The target is a two-component system response regulator from Verrucomicrobiota.

Target sequence: MKQRLLIVDDEPQIRELLGMFLEQKGFEIYRAGTAQECLDRVKASHPDLVVLDINLAGEDGLEVLVQIKELRPITKVVMLTGMGFLEDLLKEALNKGADGYVSKVLPMDELLAAIRRILPAA

Starting nanobody, numbered sequentially along the chain: QVQLVESGGGSVQAGGSLRLSCAASGSTEGIIVLGWFRQAPGKEREGVAALYLLEGETYYANSVKGRFTVSLDNAKNTVYLQMNSLKPEDTALYYCAAVTIRKNPSGYKELKFYWGQGTQVTVSA

Predicted starting complex, target first:
């Protein structure tokens, strides 16, 4: 059974690009463009892992992270950022329960590696 | 800046083939992805195929996998989409896209998308 990923990013072209990549690596992909769609999808589809943009059209992705973990503590979350590794953001994400933290501007294989480390054996 | 010019669209009967071309010009050295998106009437723009230049890997939407092939001619800075076994549901405006990494005004890095004007593909039953 394919592991289920939810991609959360407010830019449709980014959701589509990540979706094509991860689908080809053997995942079932769900998509959300807003915090509310993300939470609705977590409730409805129970994804194994959420790939969550830290900046959702002016919404704080770190607050969405907290809400995901309150709703379903077992759901894994990898944060995406365009800002590179900022120590304060990494610390805050980990304190709020993030399972991984990856830059959007690094090669997609780094995102895949983070997902596979967090989700055992696809 | 990156400029993208698509060509090769047209009308074809179901089962037919078309090849789209997209010539890239301008500041092309920073491109990390070249790809194709499409938008059918009443639908959101969706990804079709992408070539990740650093890794050399290609990715396809499930709906086109096995029928469409994306390729690059480095000498001409031209990406192609070979579309075989076309179906009426492939009817859409097809856009070439290029993705770069740019610093925004705040100094942070982000993905920047460049788009062509689109080329129409119409597949009749």
């Amino acid at each position: 059974m394919k592991q289920r990923l939810l991609i959360v990013d407010d830019e449709p072209q980014i959701r589509e690009l990540l979706g094509m990549f991860l689908e080809q690596k053997g995942f079932e992909i769900y998509r959300a463009g807003t915090a509310q769609e993300c939470l609705d999808r977590v409730k409805a589809s129970h994804p194994d892992l959420v790939v969550l943009d830290i900046n959702l059209a002016g919404e704080d992705g770190l607050e969405v992270l907290v809400q995901i973990k309150e709703l379903r503590p077992i759901t894994k979350v990898v944060m995406l950022t365009g800002m590179g590794f900022l120590e304060d953001l990494l610390k805050e994400a980990l304190n709020k329960g993030a399972d991984g933290y990856v830059s959007k501007v690094l090669p997609m294989d780094e995102l895949l590696a983070a997902i596979r480390r967090i989700l055992p054996a696809a | 800046q990156v400029q993208l010019v698509e060509s090769g669209g047209g009308s074809v009967q179901a089962g037919g083939s078309l090849r789209l071309s997209c010539a890239a010009s301008g500041s092309t050295e920073g491109i990390i992805v070249l790809g194709w998106f499409r938008q059918a009437p009443g639908k959101e723009r969706e990804g079709v195929a992408a070539l990740y230049l650093l890794e050399g890997e290609t990715y396809y939407a499930n709906s086109v996998k096995g029928r469409f092939t994306v390729s690059l001619d480095n000498a001409k800075n031209t990406v192609y989409l070979q579309m075989n076994s076309l179906k009426p549901e492939d009817t859409a405006l097809y856009y070439c896209a290029a993705v770069t990494i740019r610093k925004n005004p705040s100094g942070y890095k982000e993905l920047k998308f460049y788009w062509g004007q689109g080329t129409q593909v119409t597949v009749s039953a």

Every structure and outcome here reflects how a predictive model sees the interface, and none is a laboratory measurement.

## Step 1: CDR2 and CDR3

The binder's substitutions are L to I at position 54, Y to E at 108 and K to L at 109. L54 has no stable contact, Y108 rests on target M83 and L86, and K109 on V105. The modelled interaction gets much weaker, with no reliable placement. Putting a charge against nonpolar residues may contribute.

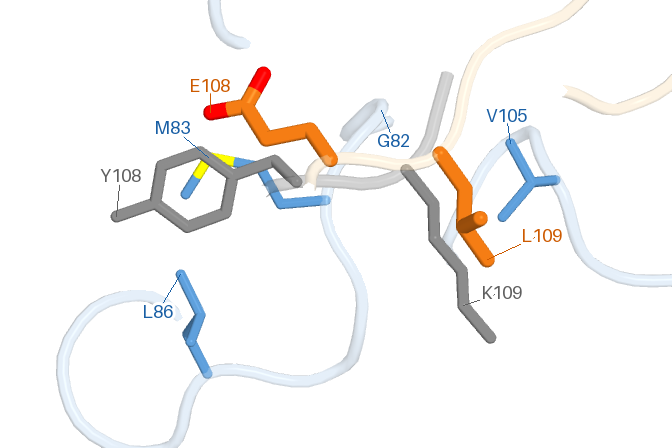
Y108E and K109L near target M83, L86 and V105, with old side chains gray, new ones orange and target residues blue. Here and below, any dashes link polar atoms that lie close in one sampled model; the description keeps to bonds found in a majority of the models.

## Step 2: positions 58 and 99

Next come T to I at position 58, whose backbone hydrogen-bonds to target Q24, and V to I at 99, which grazes L17. The variant is inferior by the score. The bond survives and I99 packs against L17, so the contacts leave the decline unexplained.

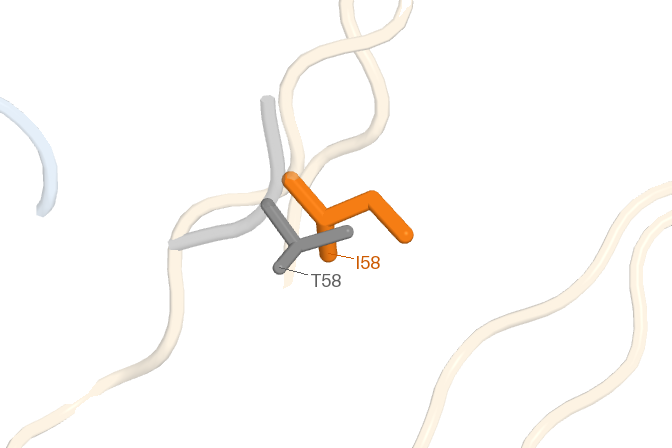
T58I, with no target residue near enough to draw.

## Step 3: positions 55 and 111

E to V at position 55 removes a negative charge near target D109, while L to S at 111 shortens a side chain touching V105. This design is far inferior by the score and cannot be placed confidently. Lost hydrophobic packing at 111 may outweigh any relief from repulsion.

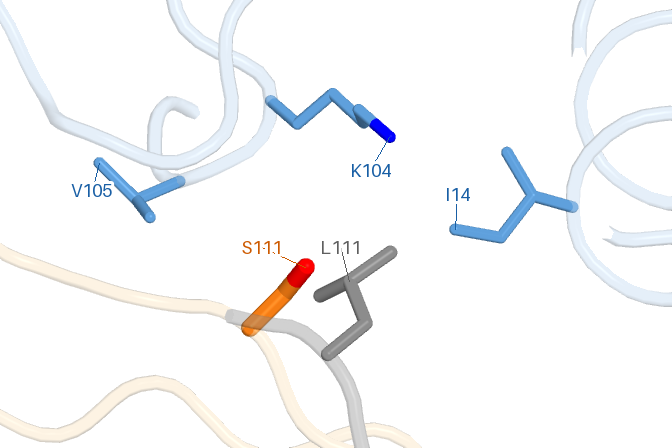
L111S beside target I14, K104 and V105.

## Step 4: two aromatic rings

L to Y at position 54 alters a residue without a lasting partner, and I to F at 101 alters one lying against target V105. The modelled interaction weakens sharply. Y54 finds no partner and F101 still meets V105, so the contacts reveal no cause, though the rings may fit poorly.

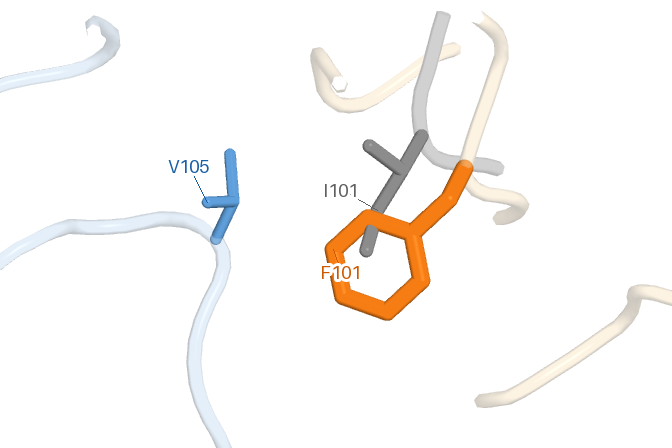
I101F beside target V105.

## Step 5: two charges

This step makes Y to K at position 59 and L to D at 111. Y59 covers target M20, F21, Q24 and K25, and L111 touches V105. By the score, the result is far inferior, and its placement is uncertain. Charges probably substitute poorly for nonpolar packing, and K59 could repel target K25.

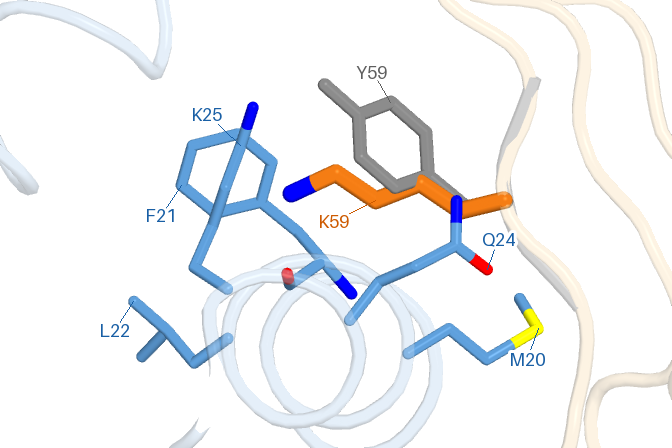
Y59K, overlaid on the earlier pose, with target M20, F21, Q24 and K25.

## Step 6: two tyrosines

L to Y at position 111 accompanies F to Y at 113. The old residues contact target V105 and the Q13–I14 pair, respectively. The modelled interaction becomes much weaker, and no dependable pose emerges. One possible cost is burying a hydroxyl without a hydrogen-bond partner.

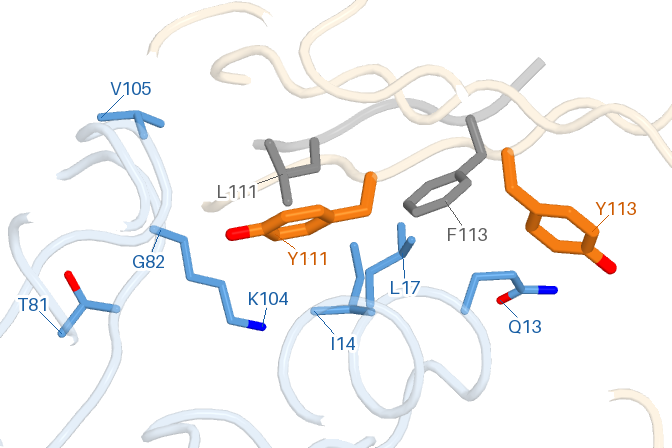
L111Y and F113Y near target Q13, I14, L17, K104 and V105.

## Step 7: positions 50 and 108

A to Y at position 50 enlarges a residue brushing target L17 and M20, and Y to Q at 108 removes the ring on M83 and L86. The design proves far inferior by the score, with no trustworthy pose. Crowding at 50 or lost packing at 108 could be responsible.

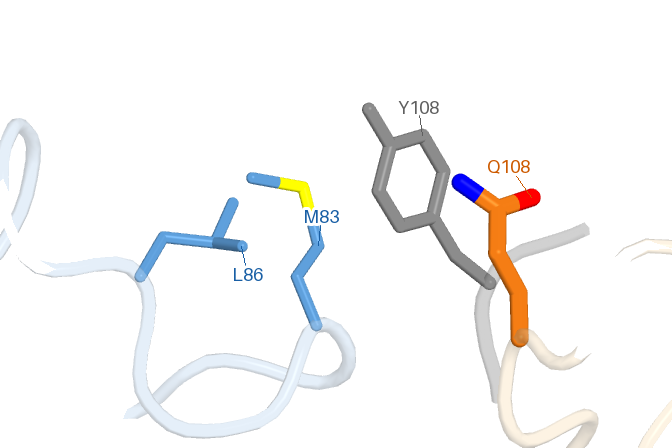
Y108Q, overlaid on the earlier pose, with target M83 and L86.

## Step 8: positions 50 and 108 again

The same residues, with the same contacts, now undergo A to F at position 50 and Y to M at 108. The modelled interaction gets weaker. F50 packs against target L17 and M20 and binder F37 gains E16, but the new methionine holds only M83. Extra contact apparently need not mean better fit.

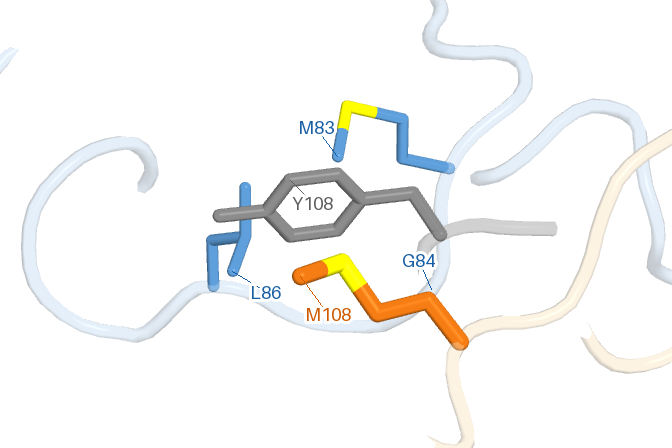
Y108M near target M83, G84 and L86.

## Step 9: three polar replacements

The substitutions are Y to Q at position 59, I to Y at 101 and K to S at 109. Y59 spans target M20, F21, Q24 and K25, while the other two touch V105. The variant is far inferior by the score, its position unresolved. As in step 5, losing the ring at 59 is a plausible cause.

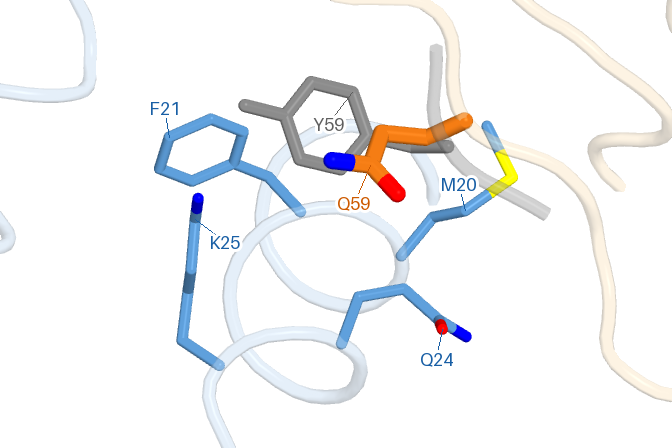
Y59Q with target M20, F21, Q24 and K25.

## Step 10: CDR1 and CDR3

I to K at position 32 and L to Y at 34 change residues without stable contacts. I to V at 101 trims one touching target V105. The modelled interaction gets stronger, and all three enter the running best.

Binder K32, V99 and L111 now pack against target L106, which V101 grazes. L111 also gains I14, while Y52 loosens from L17 and M108, and Y34 stays unengaged. Regrouping around L106 may explain the gain, though no substitution is isolated.

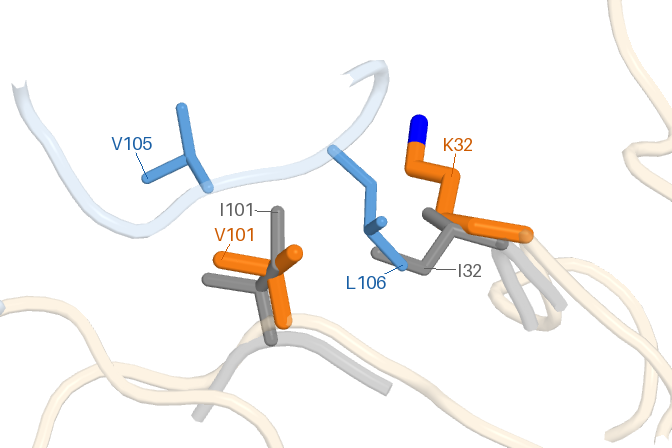
I101V and I32K near target V105 and L106.

## Step 11: positions 52 and 113

Y to N at position 52 replaces a ring skimming target L17, F21, L106 and M108. F to E at 113 replaces one resting on Q13 and I14. Against the new running best, this is far inferior by the score and lacks a credible pose. A carboxylate probably suits the nonpolar I14 poorly.

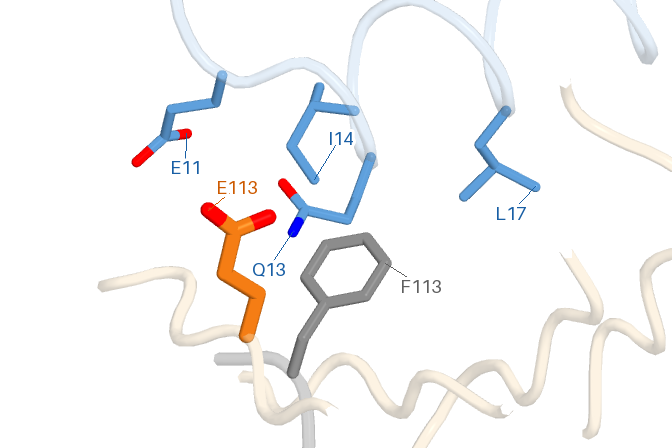
F113E near target E11, Q13, I14 and L17.

## Step 12: positions 52, 108 and 109

Y to D at position 52 removes that lightly touching ring, alongside Y to E at 108 and K to L at 109. Y108 currently rests on target G82 and M83, and K109 shares a backbone hydrogen bond with G82. The modelled interaction is essentially unchanged, so the running best stays.

D52 grazes target M108, E108 keeps M83, and L109 meets V105. Binder K32 trades L106 packing for a hydrogen bond to V105's backbone. Gains and losses may cancel. Two of these substitutions also appear in step 1, suggesting that context matters.

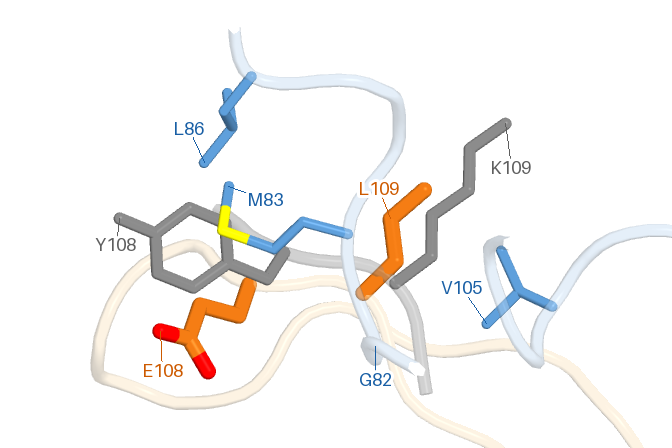
K109L and Y108E near target G82, M83, L86 and V105.

## Step 13: positions 54 and 111

L to I at position 54 changes a residue just reaching target P107, and L to W at 111 enlarges one packed against I14 and L106. The design is superior by the score, and both substitutions carry forward.

W111 contacts target I14, L17, L18, K104, L106 and M108, and hydrogen-bonds to K104's backbone. Binder F37 and F113 gain L17. Since I54 has no stable contact, the likelier contributor is tryptophan, whose broad ring can fill a hydrophobic pocket while donating a hydrogen bond.

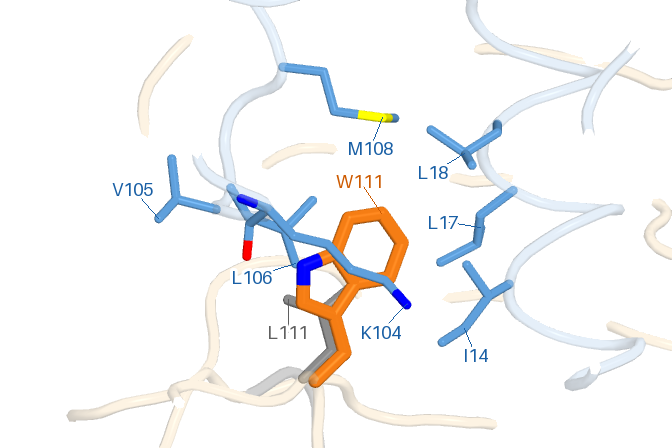
L111W among target I14, L17, L18, K104, L106 and M108.

## Step 14: two leucines

E to L at position 55 replaces a residue touching target P107 near D109, and W to L at 111 removes the pocket-filling ring. The modelled interaction weakens. L55 has no lasting partner, L111 retains only L106, and binder F37 and F113 lose L17. This supports a role for tryptophan, although position 55 changes too.

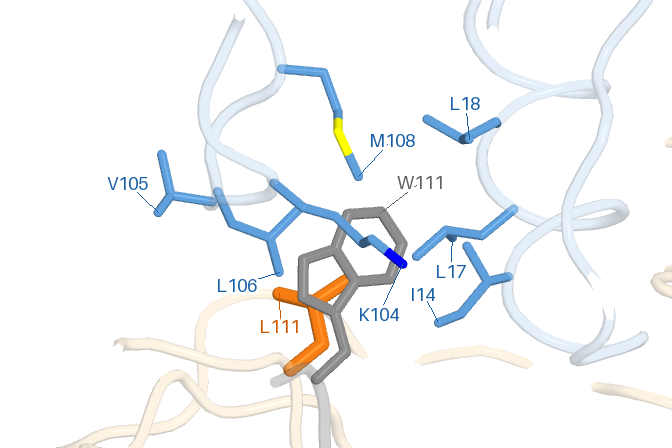
W111L among target I14, L17, L18, K104, L106 and M108.

## Step 15: positions 102 and 109

R to E at position 102 reverses a charge with no stable target contact. K to L at 109 alters the residue whose backbone bonds to target G82. The result is superior by the score and becomes the running best. L109 keeps the bond and adds packing against G82, which may help. E102 remains unengaged, so its share is unclear.

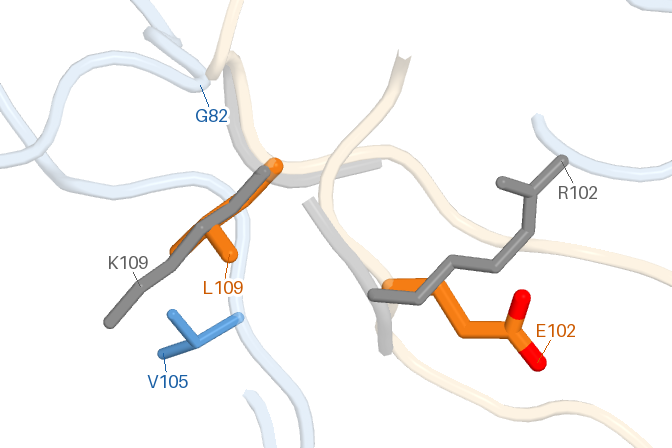
K109L and R102E, with target G82 and V105.

## Step 16: positions 101 and 109

V to L at position 101 lengthens a residue on target L106, and L to H at 109 replaces one packed and bonded to G82. The modelled interaction gets weaker. L101 shifts to V105, while H109 keeps the backbone bond but loses the packing. Either change could account for the decline.

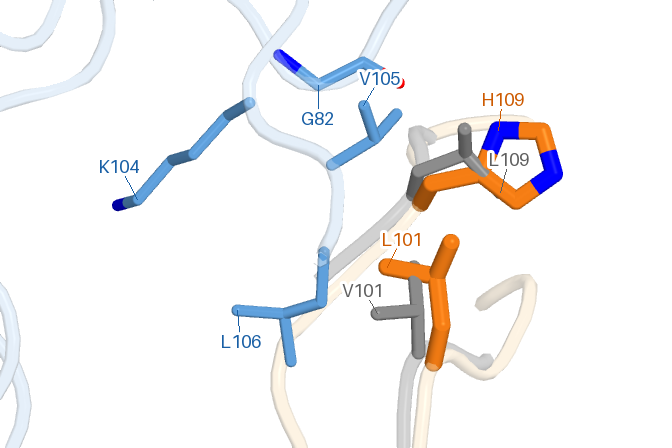
L109H and V101L near target G82, V105 and L106.

## What the predictions favor

The overall best is the design from step 15, far superior to the start by the score and with a confidently predicted interface.

Final sequence: QVQLVESGGGSVQAGGSLRLSCAASGSTEGIKVYGWFRQAPGKEREGVAALYLIEGETYYANSVKGRFTVSLDNAKNTVYLQMNSLKPEDTALYYCAAVTVEKNPSGYLEWKFYWGQGTQVTVSA

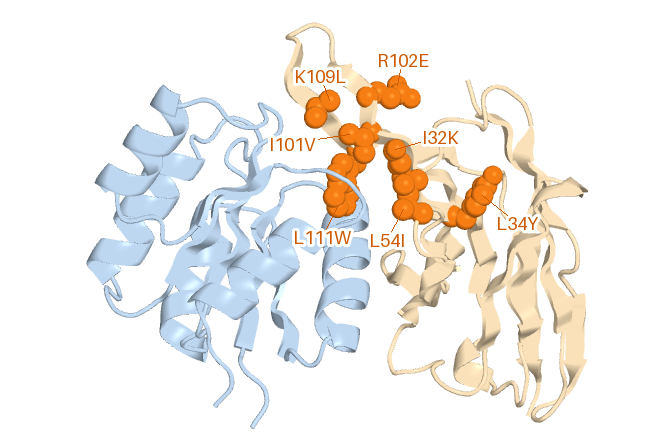
The final complex, with target pale blue, binder pale orange and side chains differing from the start as orange spheres.

The predictions favor tryptophan at binder position 111, reaching between the target's I14–L18 helix and K104–M108 loop. Around it, compact valines at 33, 99 and 101 join K32 against target L106, while leucine at 109 adds packing to a backbone bond with G82.

Along the target's helical face, the favored binder keeps aromatic rings: Y59 across M20, F21, Q24 and K25, F113 on Q13 and I14, and framework F37 and W115 on Q13. The backbones of binder G47, T58 and Y60 add hydrogen bonds to target E16 and Q24.

The predictions disfavor small polar or charged replacements at 59, 111 and 113, residues larger than valine at 101, and rings at 50. Because substitutions always come in groups, these preferences remain inferences.